A nanobody against a Penicillium ribonuclease H1 N-terminal domain-containing protein

The starting design is a nanobody that sets all three of its binding loops, or CDRs, against a ribonuclease H1 N-terminal domain-containing protein from Penicillium. Every structure here, and every gain, loss or neutral result, is computed rather than measured.

The target sequence is: MYVLYKGRVDRPTIFSSWASVHPRVTGVCGAEFKEVNNLEEARASMKAKGIKEYDEVIRSTVHGSHRKARGKYYAVALGKTTGIFEDWGEVENATKGVKYACQQRFDTESEAKEFIDDWNEAFADIWRQEIRDGLKDGWRVKSLDLDLASVLTKRSNEANAESDLVSRLNQLEVSKLAR

The starting nanobody is: EVQLVESGGGLVQPGGSLRLSCAASGRTYNIGNMAWFRQAPGQEREFVAGINLIFGFTLYADSVRGRFTNSRDNSKNTLYLQMNSLRAEDTAVYYCAAADPLSIPRFFSPSAYDYWGQGTLVTVSS

Computed backbone of the complex, before any changes:
């Protein structure tokens, strides 16, 4: 469990996955987060800081709660190559020299895939916020390449990421026109 | 450790076309975004066009949309800016810029970019 107090988020958030935290804190001046053992500790940490309004983004399928570090599936979310590897040498080649490389080991291929999906969704969320801020700063929807929704679907969970982005862009354009 | 070299600038008549190139070398796998900026005399640098290399989408300033096209070669080490229907107000020094994948939240700001080329002059003159 991760408690994110400050970073690329609208408000403090509890995440279950490092993949959700990595793009929100990496390279961010003044980012503040910590790892805790469980959700109860995460909520206690928020309370201890006097934080009353925060989000929780918890993956429901964490079957690989095996604390035994015997997993053979390596997920590379950011590297020279991305994907799932079973050999550390391949992971080392994919990540050596990469600024802000993101990888983690898992017991199952399903968990490794979920990690990559979580990273892609977090990265897509950051881009949706950047686009939203740009629209508020005077951008026009016409200045956006139509391929944006198509490409984000490619890197994220397809239906949810695409639907959410389109809905947010439409909402922001209507709001901008009302100004 | 990333170097950017622009080329293709020059003198062109209004309504003409020009193709700019930006060649990247060094640790190019650390590039997540590339963009073109331009600066006319007495003006601030302004965003012209950009590309996100992770998602593959492109963005354009309103002043150039429909006239300018970003593209890159198969190696992904060279960014091109095809400039069509050029106008006198397109006269500027054009800069190529690149940033890490996670520097994106300020995509249109010069401060979001870690690496810059030396610039190439484009003059549109009748």
């Amino acid at each position: 469990m991760y408690v994110l107090y400050k970073g690329r988020v609208d408000r403090p958030t509890i995440f279950s996955s490092w993949a959700s935290v990595h793009p929100r804190v990496t390279g961010v001046c003044g980012a503040e987060f910590k790892e805790v053992n469980n959700l109860e500790e995460a909520r206690a940490s928020m309370k201890a800081k006097g934080i009353k309004e925060y989000d929780e983004v918890i993956r429901s399928t964490v079957h690989g709660s095996h604390r035994k570090a015997r997993g053979k599936y390596y997920a590379v979310a950011l590297g020279k190559t991305t994907g799932i590897f079973e050999d550390w040498g391949e992971v080392e080649n994919a990540t050596k020299g990469v600024k802000y490389a993101c990888q983690q080991r898992f017991d199952t291929e399903s968990e490794a895939k979920e990690f990559i999906d979580d990273w892609n969704e977090a990265f897509a969320d950051i881009w949706r916020q950047e686009i939203r801020d740009g629209l508020k700063d005077g951008w026009r929807v016409k200045s956006l390449d139509l391929d944006l929704a198509s490409v984000l679907t490619k890197r994220s969970n397809e239906a949810n990421a695409e639907s959410d982005l389109v809905s947010r862009l439409n909402q922001l354009e209507v709001s901008k026109l009302a100004r | 450790e990333v170097q950017l070299v622009e080329s293709g600038g020059g003198l062109v008549q209004p309504g003409g076309s020009l193709r700019l190139s930006c060649a990247a070398s060094g640790r190019t796998y650390n590039i997540g975004n590339m963009a073109w900026f331009r600066q006319a005399p007495g003006q601030e640098r302004e965003f012209v066009a950009g590309i996100n290399l992770i998602f593959g989408f492109t963005l354009y300033a309103d002043s150039v949309r429909g006239r300018f096209t970003n593209s890159r070669d198969n190696s992904k080490n060279t960014l091109y800016l095809q400039m069509n229907s050029l106008r006198a107000e397109d006269t500027a020094v054009y800069y190529c810029a690149a940033a890490d994948p996670l520097s994106i939240p300020r995509f249109f700001s010069p401060s979001a970019y870690d690496y810059w080329g030396q610039g190439t002059l484009v003059t549109v003159s009748s």

Numbering runs sequentially along each chain, without an antibody scheme. The binder's CDR1 lies along the target loop from G97 to K99. CDR2 and CDR3 gather hydrophobic side chains around target F123 and W127, both helical, while the framework touches the target loop from R140 to L144. Each round modifies the parent sequence, the best design so far.

Round 1 changes F to G at position 55 in CDR2, which is predicted to be severely damaging. The phenylalanine covers target F123, A124 and W127 and reaches V151, L152 and R155. With glycine, the model cannot place the binder reliably, probably because that hydrophobic cover is gone.

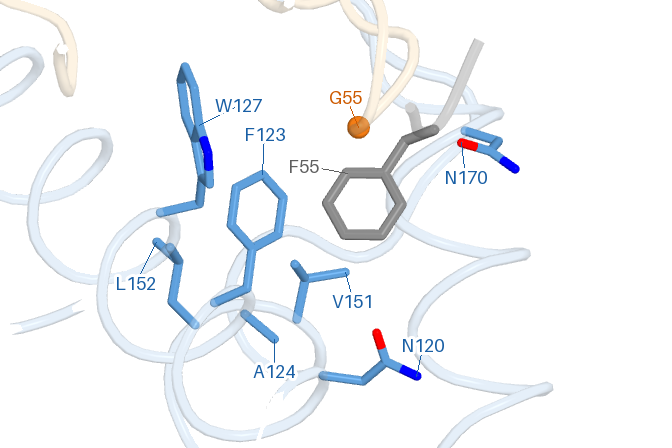
F to G at binder position 55, with the old side chain in gray, the new residue in orange and target residues, including F123 and W127, in blue. Each close-up shows one of several predicted models, with close polar atoms joined by dashes; the discussion ignores those that don't recur across predictions.

Round 2 tries F to Y at position 55, and the change is predicted to be tolerated. Tyrosine keeps target F123 and W127 but loses the other partners, and two contacts elsewhere lapse. Covering those two rings may be what matters most. With no gain, the parent sequence stays.

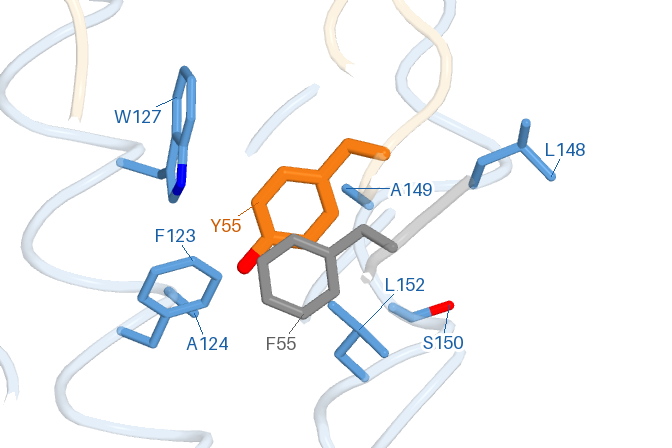
F to Y at binder position 55, beside target F123, A124 and W127.

Round 3 combines F to G at position 55, D to E at position 100 and S to R at position 103. By the model, this variant is far less likely to bind. In the parent sequence, D100 forms a salt bridge with target K99 and S103 grazes target R8. The variant has no dependable placement, and since the glycine alone has that effect, we learn little about its companions.

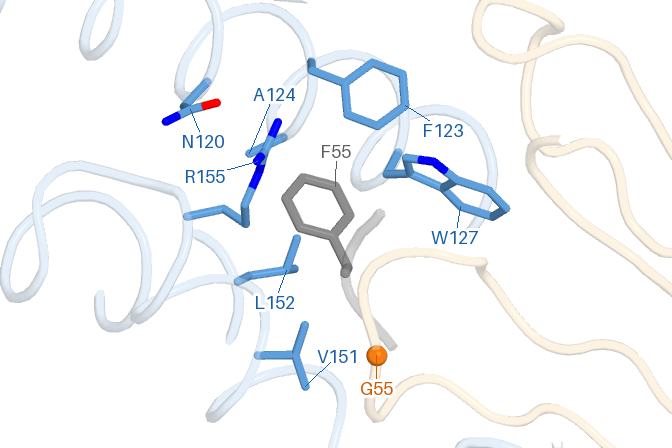
F to G at binder position 55, overlaid on the earlier pose near target F123, W127 and R155.

Round 4 changes N to E at position 30 in CDR1, and a weaker binder is expected. The asparagine hydrogen-bonds to the backbone of target G97 and K99, whereas glutamate yields no trustworthy pose. Longer, charged and lacking an amide donor, it plausibly cannot reproduce those bonds.

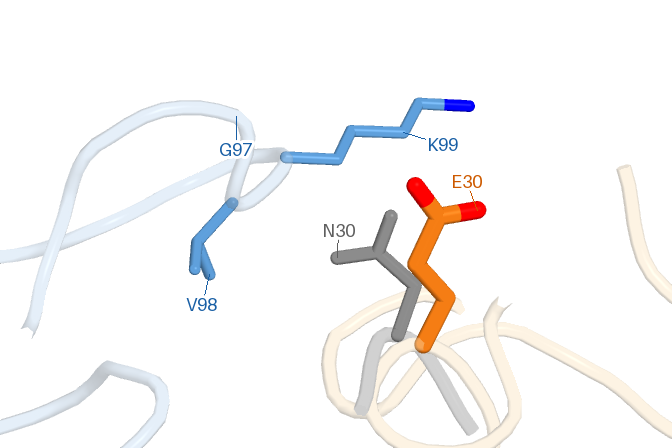
N to E at binder position 30, beside target G97, V98 and K99.

In round 5, L to V at position 102 in CDR3 leaves predicted binding about level and is not kept. Valine retains the backbone hydrogen bond to target R8 and still meets T26 and Y100, but falls short of P23, L78 and F123. The extra reach of leucine appears dispensable.

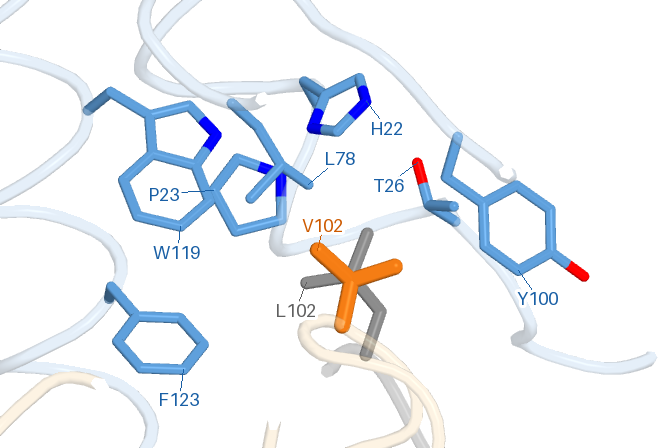
L to V at binder position 102, among target P23, T26, Y100 and F123.

Round 6 changes F to N at position 107, with a result that is equivalent by the score. The ring leans on target W127, while asparagine meets target W139 instead. This position apparently does not require an aromatic residue, though the parent sequence stands.

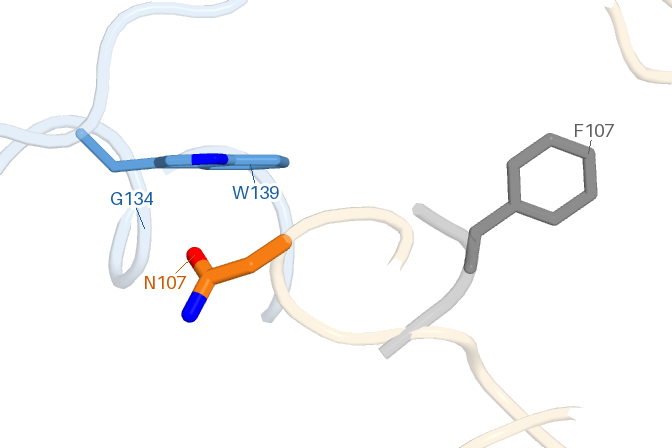
F to N at binder position 107 near target G134 and W139, with the old binder overlaid on the new pose.

Round 7 brings N to Y at position 30, D to N at position 100 and P to Q at position 101. Together they are predicted to diminish binding sharply. The original residues supply hydrogen bonds to the target backbone, the salt bridge to target K99 and contact with target L78. No credible pose remains, and the blame cannot be divided.

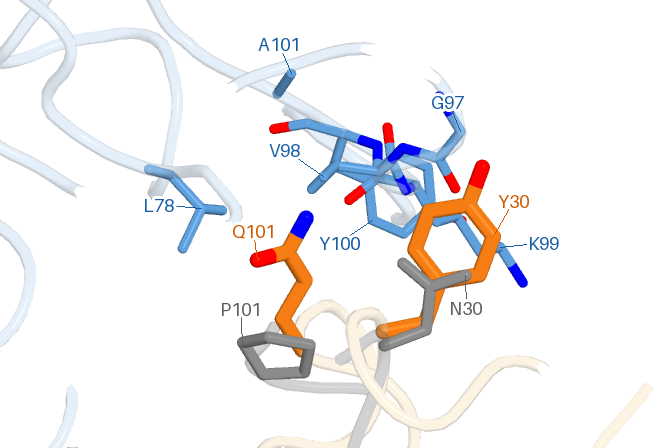
N to Y at binder position 30 and P to Q at 101, overlaid on the earlier pose near target L78, G97 and K99.

Round 8, F to S at position 57, is inferior by the score. The phenylalanine rests against target W127 and L148, and with serine the binder's placement becomes uncertain. A small polar side chain is probably poor cover for these greasy residues.

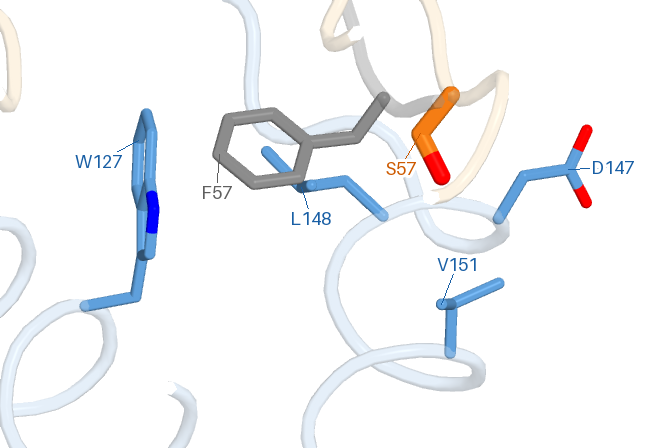
F to S at binder position 57, beside target W127 and L148.

Round 9 changes F to L at position 55, which is predicted to boost binding. Leucine holds target F123, A124 and W127 while releasing V151, L152 and R155, and binder I54 gains target W119. The site seems to want hydrophobic bulk without needing a ring, and leucine may fit the helix more comfortably. This becomes the parent sequence.

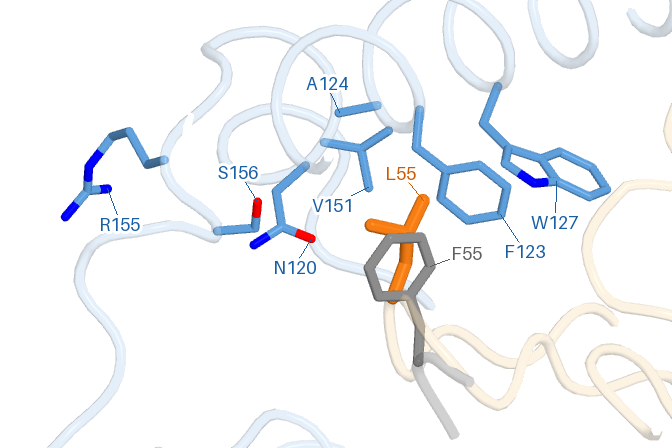
F to L at binder position 55, beside target F123, A124 and W127.

Round 10 changes L to G at position 53, and the variant is expected to be a much weaker binder. It has no reliable pose, yet the leucine has no consistent target partner, so contacts do not explain the loss. Glycine may loosen CDR2.

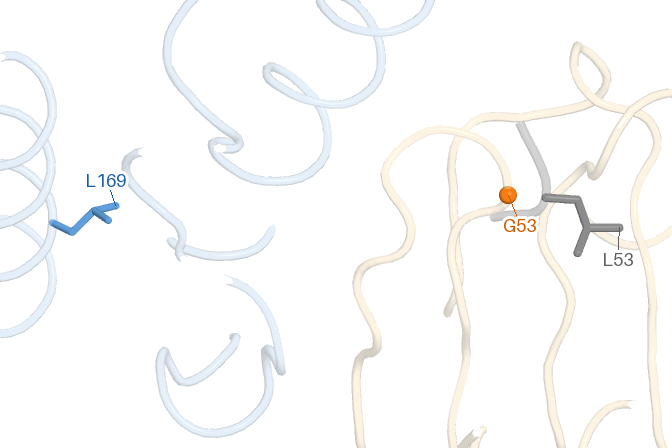
L to G at binder position 53, with target L169.

Round 11 joins L to S at position 102, R to P at position 106 and F to V at position 107, a set predicted to be damaging. The binder shifts. Its S102 keeps only target Y100, losing the hydrogen bond to R8, and proline forfeits a salt bridge to target D137, while valine still touches target W127. Either loss could contribute.

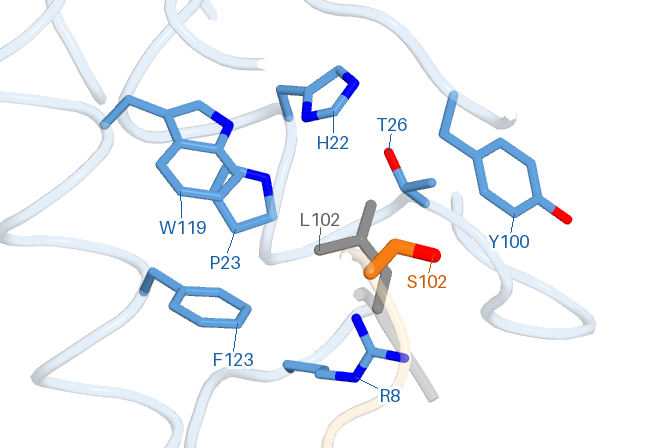
L to S at binder position 102, among target R8, T26 and Y100.

Round 12 joins D to E at position 100, I to F at position 104 and F to K at position 107, a set predicted to be advantageous. Glutamate preserves the salt bridge to target K99. The new phenylalanine keeps target R8, F123, I126 and W127 but not E130, and lysine leaves target W127 to skim W139. As the pose moves, binder R106 gains a salt bridge to target E130. That pairing or the larger side chain at 104 may help, but no change is tested alone. All three enter the parent sequence.

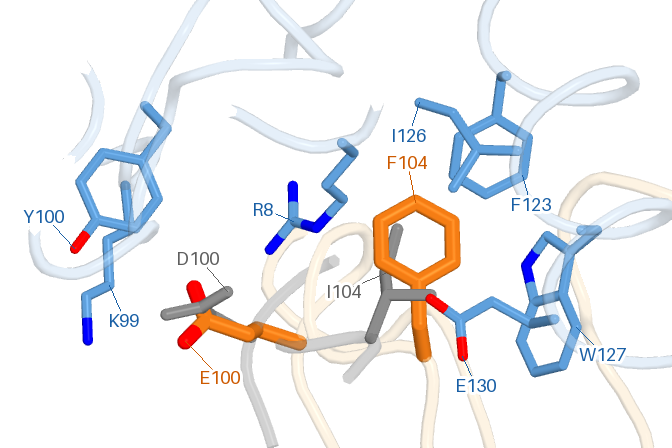
I to F at binder position 104 and D to E at 100, with target K99, F123, I126 and W127.

Round 13 changes N to D at position 33, N to S at position 52 and L to Y at position 55. The model finds the result less likely to bind. Positions 33 and 52 make only glancing contact before and after. Tyrosine keeps target F123 but loses A124 and W127, and binder P101 leaves target L78. Poorer cover of the helix is one possible cause.

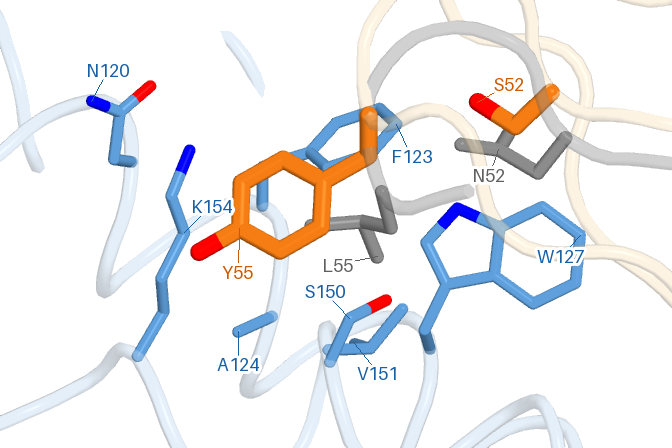
L to Y at binder position 55 and N to S at 52, near target F123, A124 and W127.

Round 14 makes F to M at position 57, P to M at position 105 and R to H at position 106, and predicted binding diminishes. In a shifted pose, binder M57 keeps target W127 and trades V151 for I131, while binder M105 loses W127. Histidine makes neither of arginine's salt bridges to target E130 and D137. Losing that charge pairing is a plausible, though unisolated, cost.

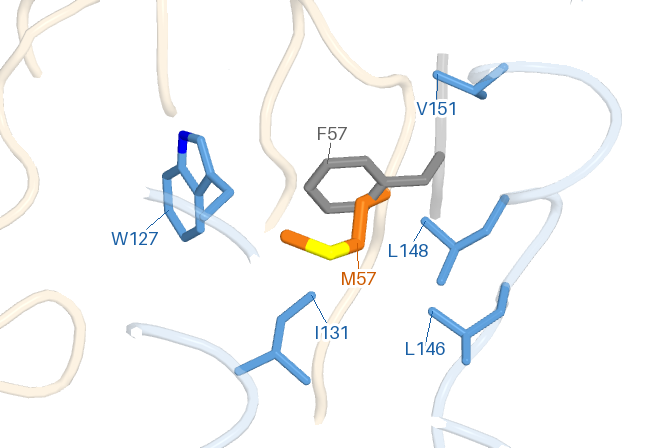
F to M at binder position 57, among target W127, I131 and V151.

Round 15 takes N to S at position 52 alone, and it is inferior by the score. Asparagine brushes target F123 and W127, serine brushes only W127, and binder R106 loses its packing against target E130. These faint differences explain little, but the result warns against blaming round 13 on tyrosine alone.

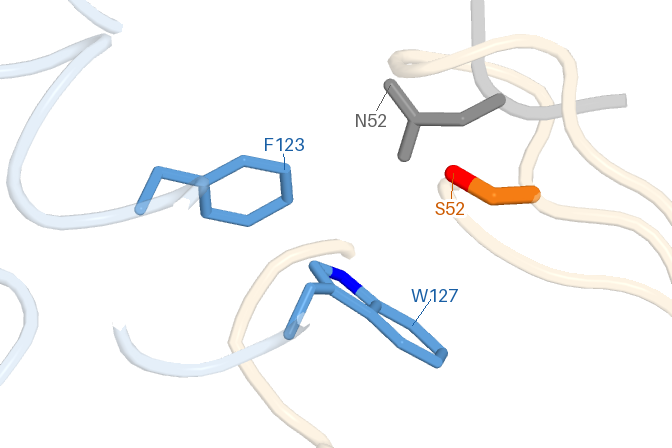
N to S at binder position 52, beside target F123 and W127.

Round 16 changes Y to F at position 113, and a stronger binder is expected. Neither residue engages the target consistently, so removing the hydroxyl presumably acts indirectly, perhaps through the shape of CDR3. Binder N52 settles onto target W127 and binder K107 onto target G134 and W139, while binder R106 loses its packing against target E130. The change is kept.

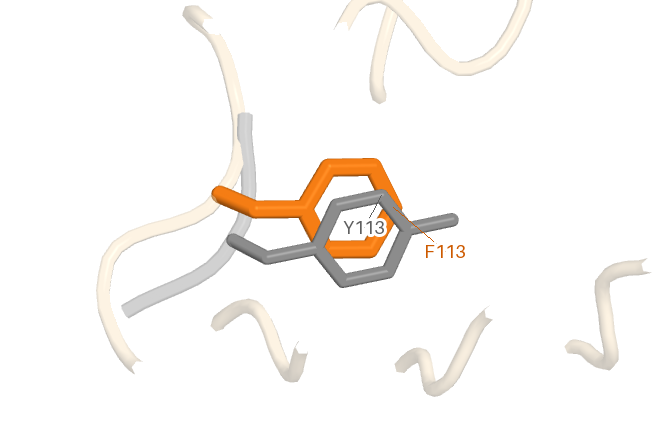
Y to F at binder position 113, with no target residue near enough to draw.

The best design overall comes from round 16 and carries L55, E100, F104, K107 and F113. By the score, it is far superior to the start, and its interface is modelled with confidence.

Its sequence is: EVQLVESGGGLVQPGGSLRLSCAASGRTYNIGNMAWFRQAPGQEREFVAGINLILGFTLYADSVRGRFTNSRDNSKNTLYLQMNSLRAEDTAVYYCAAAEPLSFPRKFSPSAFDYWGQGTLVTVSS

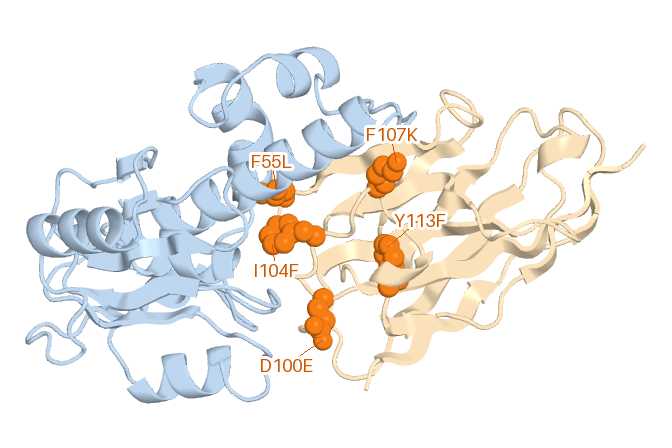
The whole final complex, with the target in pale blue, the binder in pale orange and side chains that differ from the start as orange spheres.

The predictions favor a binder that surrounds target F123 and W127 with hydrophobic side chains, here I54, L55, F57, F104 and F108. Leucine does best of the residues tried at 55. Polar anchors flank this core: binder N30 bonds to the backbone of target G97 and K99, and an acidic residue at binder position 100 pairs with K99. The favored CDR3 also offers R106 and K107 near target E130 and D137, although the evidence for those positive charges comes from combined changes. Binder position 102 accepts a smaller hydrophobic residue, and 107 accepts a polar one.

The predictions argue against glycine at binder position 53 or 55, serine at 52 or 57, and glutamate at 30. They also favor keeping L53 and choosing F113, two residues that matter without any steady contact with the target.